The target was an HU family DNA-binding protein from Prosthecochloris, with the sequence MKNDPCIQGLKEKLERDGLSVEPLLRAVCRCMAEELLERGSVCLRGLGCFEVAEYPPVPAGGQLLPPARRLRFHTRPVNDDKLSILVSCRAGVSPAQARNFMKVLGGCLEKAVRSSRELRIRGIGAFCEQEGRYIFVPDDSFEELLNAATLHLTAIDIEGR

The starting design was a helical minibinder of 63 residues: MSEEEEEFEELKKQAKILLENAEEGDKNAEAKFQATLAEIAGEFGKEKLEKVIEELREELKRR

Predicted structure:
């Protein structure tokens, strides 16, 4: 969010280097969405991975439930720079600038998680406290997009079927 | 008029272009189309996303 203390810390650290934080944050969210929709996973160095999990059709009450795709997050070590490279390309900044931005961002996100503050990844979901636990909650709209792409919004599938 | 309305219209325009490219078989365009819709939902809310989807469906029916 624009007035989040994490965002202010990013601005303080990065605007001295001439980096505009808001376009970079938008690029991060957009690159994450594209990776999740295209490849089913994306990872943030220093924090963890978001993955699309697919649940197969399941019989229920004499009917077969359709397959479902869900977005999940789990903590694990991340050793690649793939997302920073994608952000560099999208935002038009050098790879070194994108890596530095992603490193500082990762620290801010980790601090927000440790403090149980709400943290929204626009268009994708949010980390928030529910029932005394701090969890990642995907946006309903994003999960609907995960499931709709195979069935109804692809013009080729609509016309060819 | 407003910056918010201009941004929304630009994303909607991008979504239309990406949908056309996906219809031509570009699988990268399909994922980008969906990501554009996710961005609309994130920046402007689910109601605006639903309006865009309805507009796109009406255009497909007219083809």
């Amino acid at each position: 969010m624009k007035n989040d203390p994490c965002i202010q810390g990013l601005k303080e650290k990065l605007e001295r280097d001439g980096l505009s934080v808001e376009p970079l944050l938008r690029a991060v969210c957009r690159c994450m969405a594209e990776e999740l929709l295209e490849r089913g996973s994306v990872c943030l160095r220093g924090l963890g991975c978001f993955e699309v999990a697919e649940y197969p059709p399941v019989p229920a009450g004499g009917q077969l439930l359709p397959p479902a795709r869900r977005l999940r997050f789990h903590t694990r070590p991340v050793n690649d720079d793939k997302l920073s490279i994608l952000v560099s390309c999208r935002a038009g900044v050098s790879p070194a600038q994108a890596r530095n931005f992603m490193k500082v961002l990762g620290g801010c996100l980790e601090k927000a998680v440790r403090s149980s503050r709400e943290l929204r990844i626009r268009g994708i979901g949010a980390f928030c406290e529910q029932e005394g636990r701090y969890i990642f909650v995907p946006d309903d709209s994003f999960e609907e997009l995960l499931n709709a792409a195979t069935l109804h919004l692809t013009a080729i599938d609509i016309e060819g079927r | 008029m407003s910056e918010e309305e201009e941004e929304f219209e630009e994303l909607k325009k991008q979504a239309k272009i990406l949908l056309e490219n996906a219809e031509e078989g570009d699988k990268n365009a399909e994922a980008k189309f969906q990501a554009t819709l996710a961005e609309i939902a994130g920046e402007f809310g689910k109601e605006k996303l639903e309006k865009v989807i309805e507009e796109l469906r009406e255009e497909l029916k007219r083809r």

The site combined a charged helical surface (target R26, R30, E34 and E38) with a hydrophobic patch (target L37, F142 and L145), and the binder's second helix lay across both. Each variant was made from the best design so far, termed the parent. All gains, losses and neutral effects described here, like the structures, were computed rather than measured.

The first variant, K32Y+A35L, altered two residues of helix 2: K32, which made a backbone hydrogen bond to target R30, and A35, which rested against target R30, A33 and E34. Predicted binding was far weaker. No reliable bound structure emerged, and the effects of the two enlargements could not be separated.

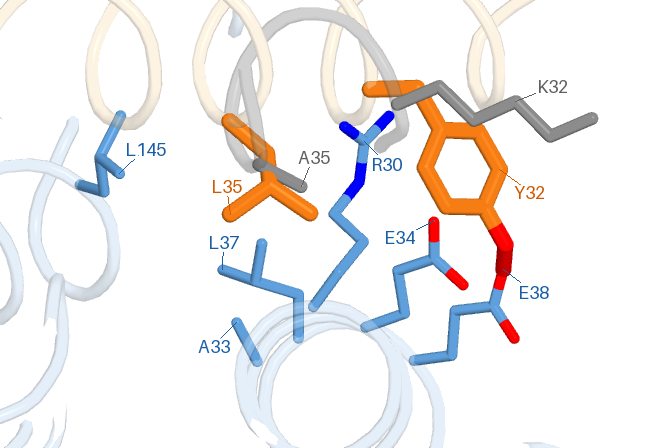
K32Y+A35L is shown near target R30, A33 and E34, with old side chains in gray, new ones in orange and target residues in blue. These views use one predicted model apiece and draw its polar contacts as dashes; some don't hold up in repeat predictions, and the text doesn't count them.

K61R replaced a helix 3 lysine that had no persistent contact with the target. The variant ranked about level with the parent. Arginine found no partner either, consistent with a conservative exchange outside the interface.

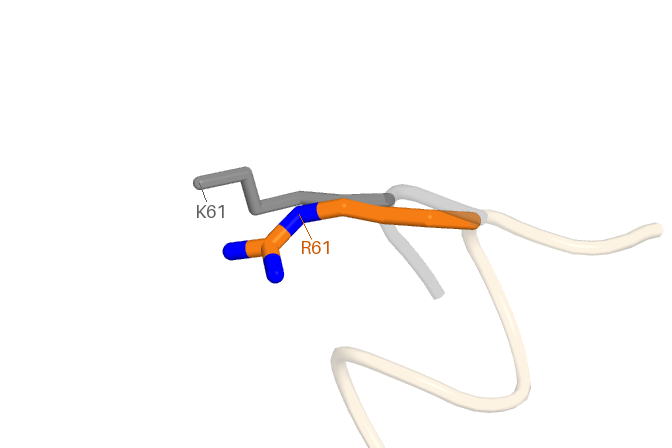
K61R is shown with no target residue close enough to be drawn.

Q34K changed a helix 2 glutamine that lay against target L37 and A149. This variant was predicted to bind more tightly and became the parent. The lysine contacted target L37 and L145 and hydrogen-bonded to the backbone of L145, while the binder shifted and its K32 lost the bond to target R30. Lysine probably suited the site because its methylene groups could cover hydrophobic surface while its amine reached a backbone carbonyl.

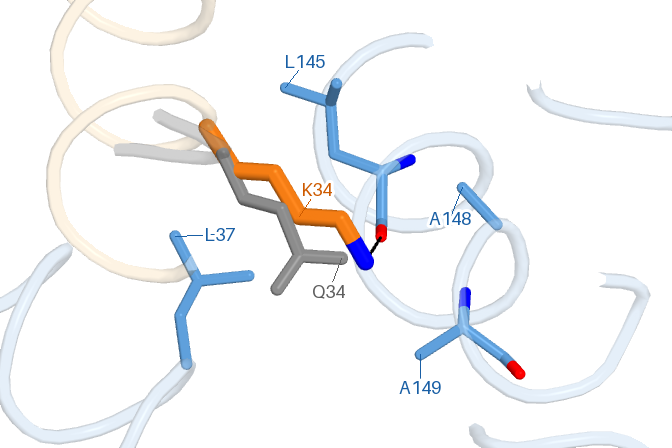
Q34K is shown with target L37, L145, A148 and A149.

In E39T, the substituted helix 2 glutamate had formed a salt bridge with target R30. Predicted binding was weaker. Threonine only grazed that arginine, and binder A35 also lost contact with it. New hydrogen bonds, from binder Q14 to target R30 and binder E30 to target T150, apparently did not compensate for the missing charge pair.

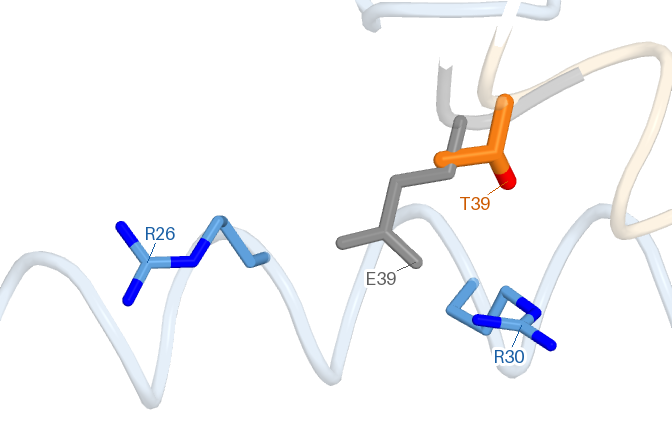
E39T is shown beside target R26 and R30.

A35L was next made alone, enlarging the alanine that faced target R30, A33 and E34. It ranked far worse than the parent. The binder could no longer be placed with confidence, suggesting that the helices approached too closely to admit leucine. This substitution could by itself have accounted for the result of K32Y+A35L.

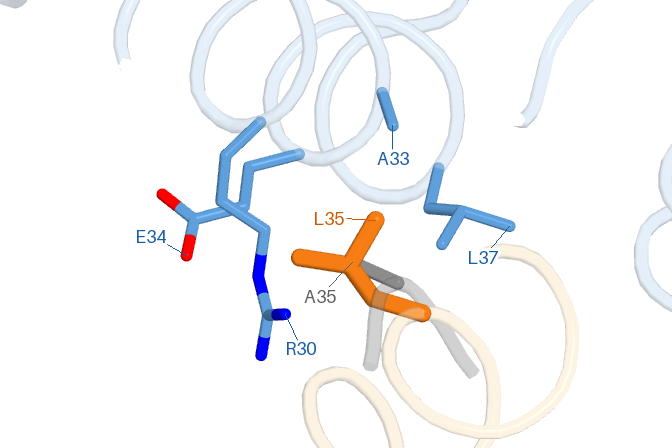
A35L is shown against target R30, A33, E34 and L37.

E43Q removed the charge from a helix 2 glutamate that formed a salt bridge with target R122. The substitution was predicted to be tolerated. Glutamine still lay against the arginine, so this charge pair seemed to matter less than the one at binder position 39.

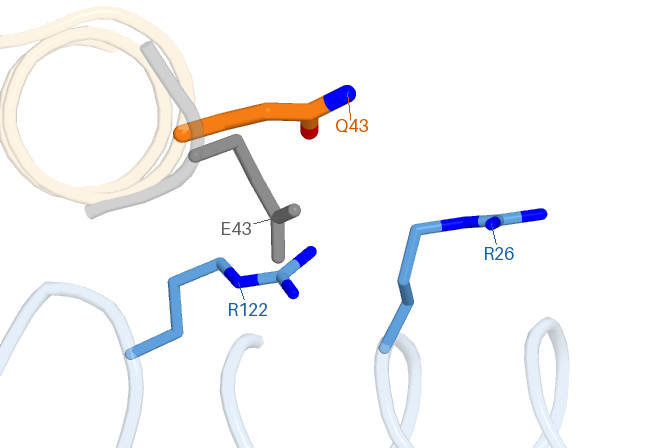
E43Q is shown with target R26 and R122.

L37P replaced the binder leucine that contacted target L145 from the middle of helix 2. It was predicted to be severely damaging, and no dependable complex was obtained. Proline lacks the amide hydrogen needed for helical hydrogen bonding, so it probably distorted the helix as well as removing a hydrophobic contact.

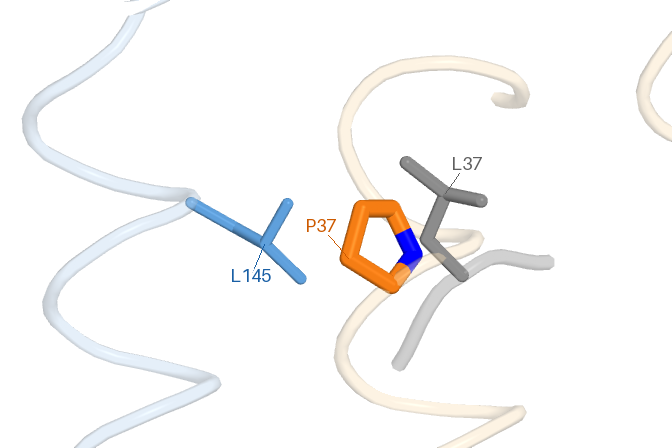
L37P is shown near target L145, with the variant laid onto the parent's pose.

K34F put an aromatic ring in place of the lysine that touched target L37 and L145 and bonded to the latter's backbone. Predicted binding was essentially unchanged. In a shifted pose, phenylalanine contacted target L37, L145, A148, A149 and L153, and binder E39 and E43 gained salt bridges with target R26. These gains may have offset the lost hydrogen bond, but the parent kept lysine.

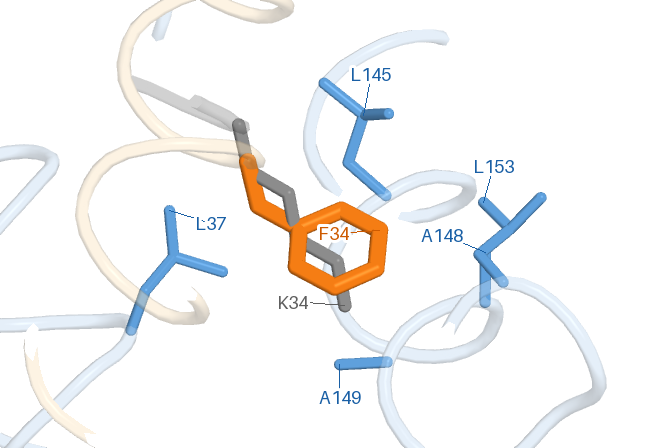
K34F is shown among target L37, L145, A148, A149 and L153.

L19I altered a helix 1 leucine that made no lasting target contact. The ranking hardly moved. Isoleucine reached target L153 and binder E43 paired with target R26, but these additions brought no evident benefit.

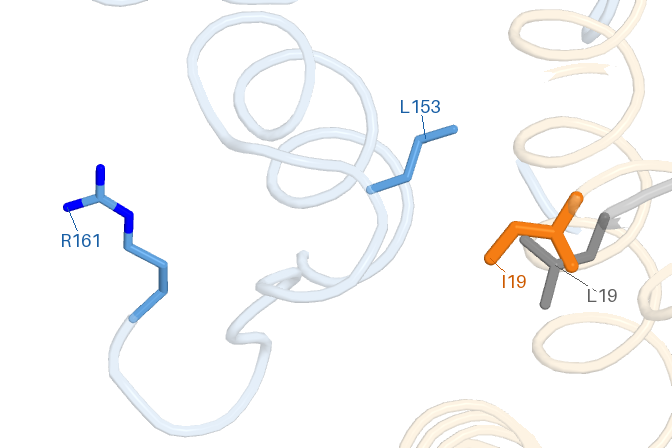
L19I is shown near target L153 and R161.

E23Q+A35K changed a helix 1 glutamate without a regular target partner, together with the alanine facing target R30, A33 and E34. The variant was predicted to bind far more weakly, and its position on the target was uncertain. Crowding at binder position 35 was the likelier cause, given the leucine result, although neither substitution was tested alone.

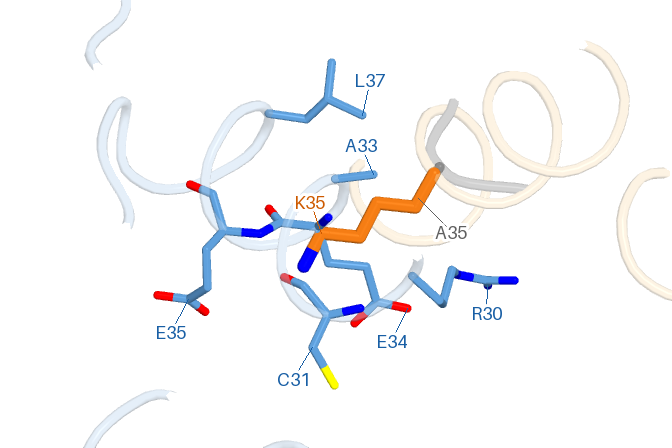
A35K is shown near target R30, A33 and E34, with the variant laid onto the parent's pose.

K32D+I53V reversed the charge of a lysine that brushed target R30 and E34 and shortened a helix 3 isoleucine that had no stable target contact. The pair ranked far worse. Aspartate formed salt bridges with target R30 and R90 but sat close to the like charge of target E34, while valine touched target I158. The binder shifted, parting its A31 from target L37 and its A35 from target A33. Repulsion and disturbed packing may have outweighed the new bridges, though the loss could not be assigned to either substitution.

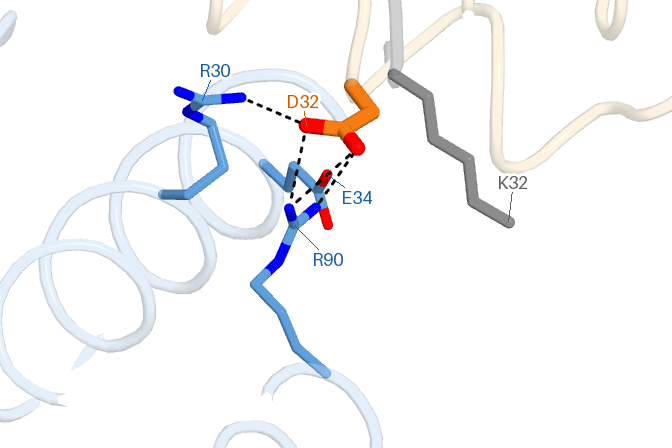
K32D is shown with target R30, E34 and R90.

T36Y+A38S altered two helix 2 residues, a threonine hydrogen-bonded to target R30 and an alanine resting on target F142. Predicted binding was much weaker. Tyrosine lay against target R30 and bonded to R90, serine kept the F142 contact and bonded to the backbone of target G123, and binder A35 lost touch with target R30. Bulk beside the arginine, a hydroxyl at the hydrophobic patch, or both could have been responsible.

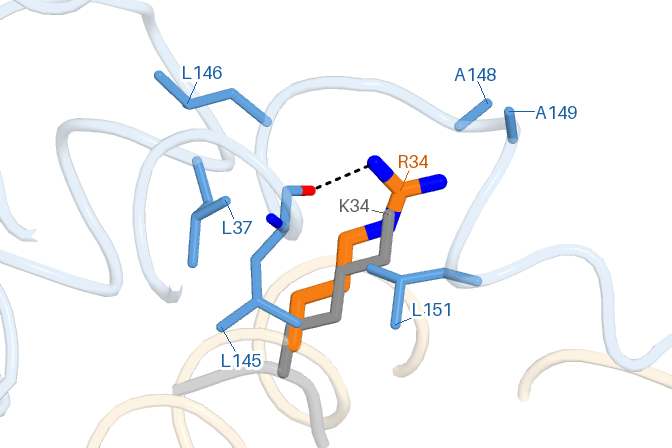
K34R, which is described next, is shown with target L37, L145 and A148.



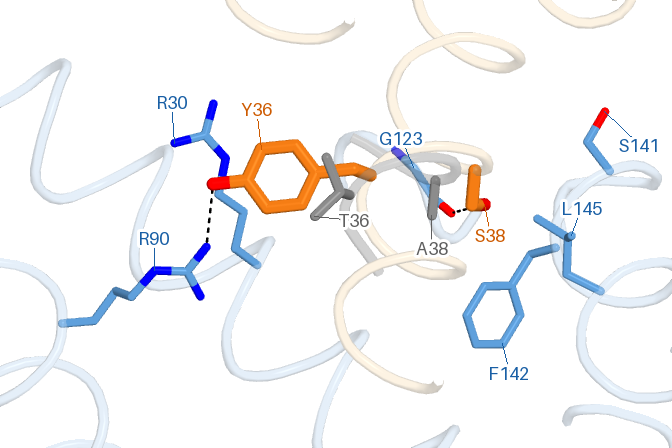
T36Y+A38S is shown with target R30, R90, G123 and F142.

K34R, made from the same parent immediately before T36Y+A38S, exchanged the lysine that contacted target L37 and L145 for another long basic residue. It was predicted to be tolerated, without advantage. Arginine preserved the contact with target L37 and the bond to the L145 backbone, which probably made it an equivalent replacement.

A31V+E59M enlarged a helix 2 alanine that touched target L37 and E38 and replaced a helix 3 glutamate that had no consistent target contact. Predicted binding was stronger, and the variant became the parent. Valine lay against target E34 and E38, methionine remained without a partner, and binder A35 lost its contact with target A33. Valine may have filled the space along the two glutamate side chains better, but an indirect contribution from E59M could not be excluded.

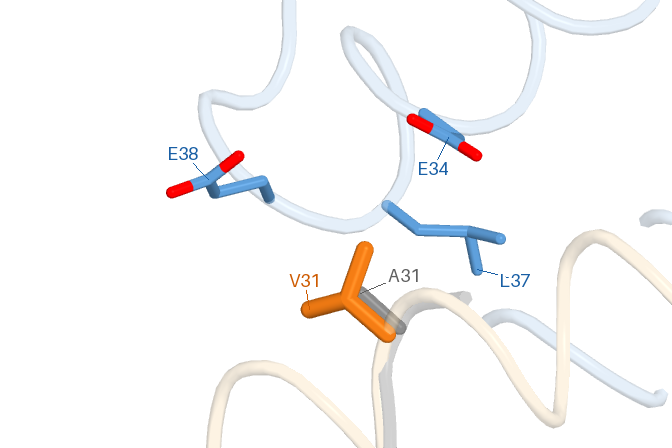
A31V is shown against target E34, L37 and E38.

K61R was repeated in this parent, where the lysine now lay against target D157. Its predicted effect was again neutral. Arginine did not maintain the contact, which suggested that it contributed little.

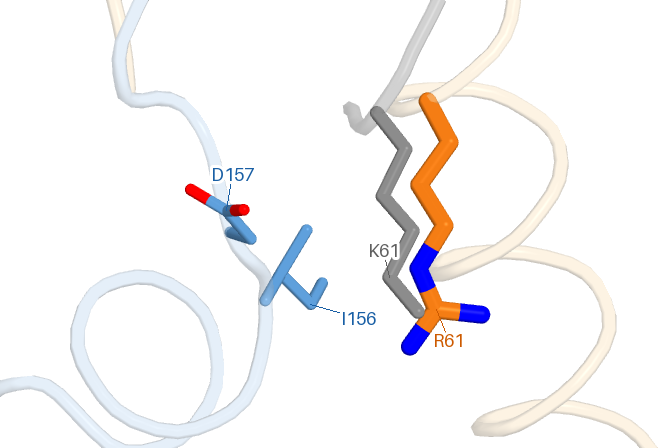
K61R is shown near target I156 and D157.

N28R changed an asparagine early in helix 2 that did not regularly touch the target. The variant ranked alongside the parent. Arginine formed a salt bridge with target E38, whose benefit may have been cancelled by the cost of desolvating and ordering the side chains.

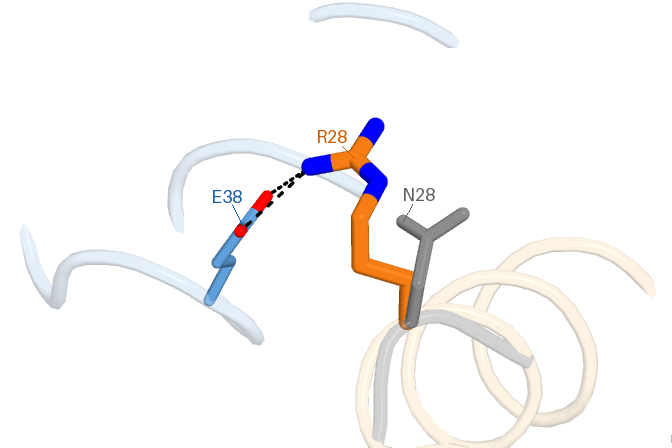
N28R is shown beside target E38.

E30A shortened a helix 2 glutamate that touched target T150 and hydrogen-bonded to it. Predicted binding stayed about the same. Alanine kept the contact without the bond, and binder V31 lost touch with target E34, so neither lost interaction appeared essential.

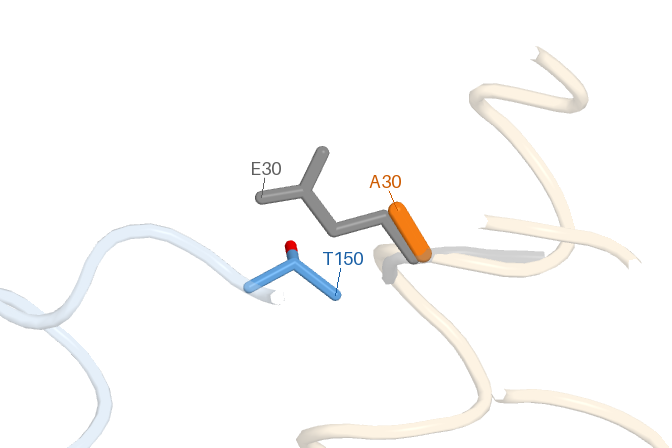
E30A is shown beside target T150.

The best design carried A31V+Q34K+E59M, had a confidently predicted interface and ranked far better than the starting design. Its sequence was MSEEEEEFEELKKQAKILLENAEEGDKNAEVKFKATLAEIAGEFGKEKLEKVIEELREMLKRR

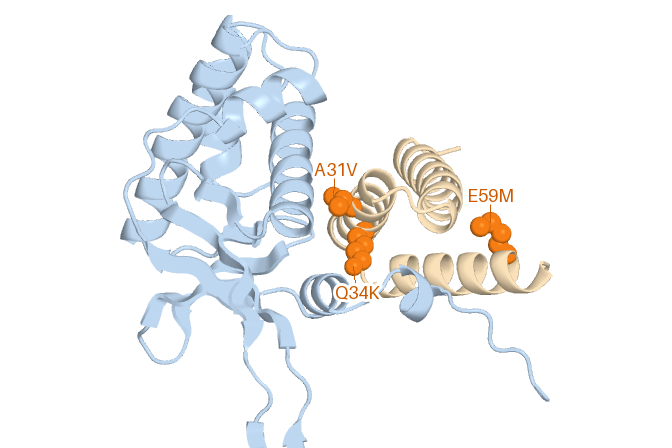
The final complex is shown with the target in pale blue, the binder in pale orange and the side chains that differ from the start as orange spheres.

Overall, the predictions favored an unbroken helix 2 fitted closely to both parts of the site. At the hydrophobic patch, binder L37 and A38 met target L145 and F142, and position 34 favored a long side chain that either reached the target backbone (lysine or arginine) or covered more nonpolar surface (phenylalanine). On the charged surface, they favored a small alanine at binder position 35 and an acidic residue at 39 to pair with target R30, which binder T36 also engaged. Valine at binder position 31 was favored in combination with M59. The changes to avoid were bulk at 35, proline at 37, shortening and neutralizing 39, and the combinations K32D+I53V and T36Y+A38S. Adding or removing polar contacts at binder positions 28, 30, 43 and 61 made little predicted difference.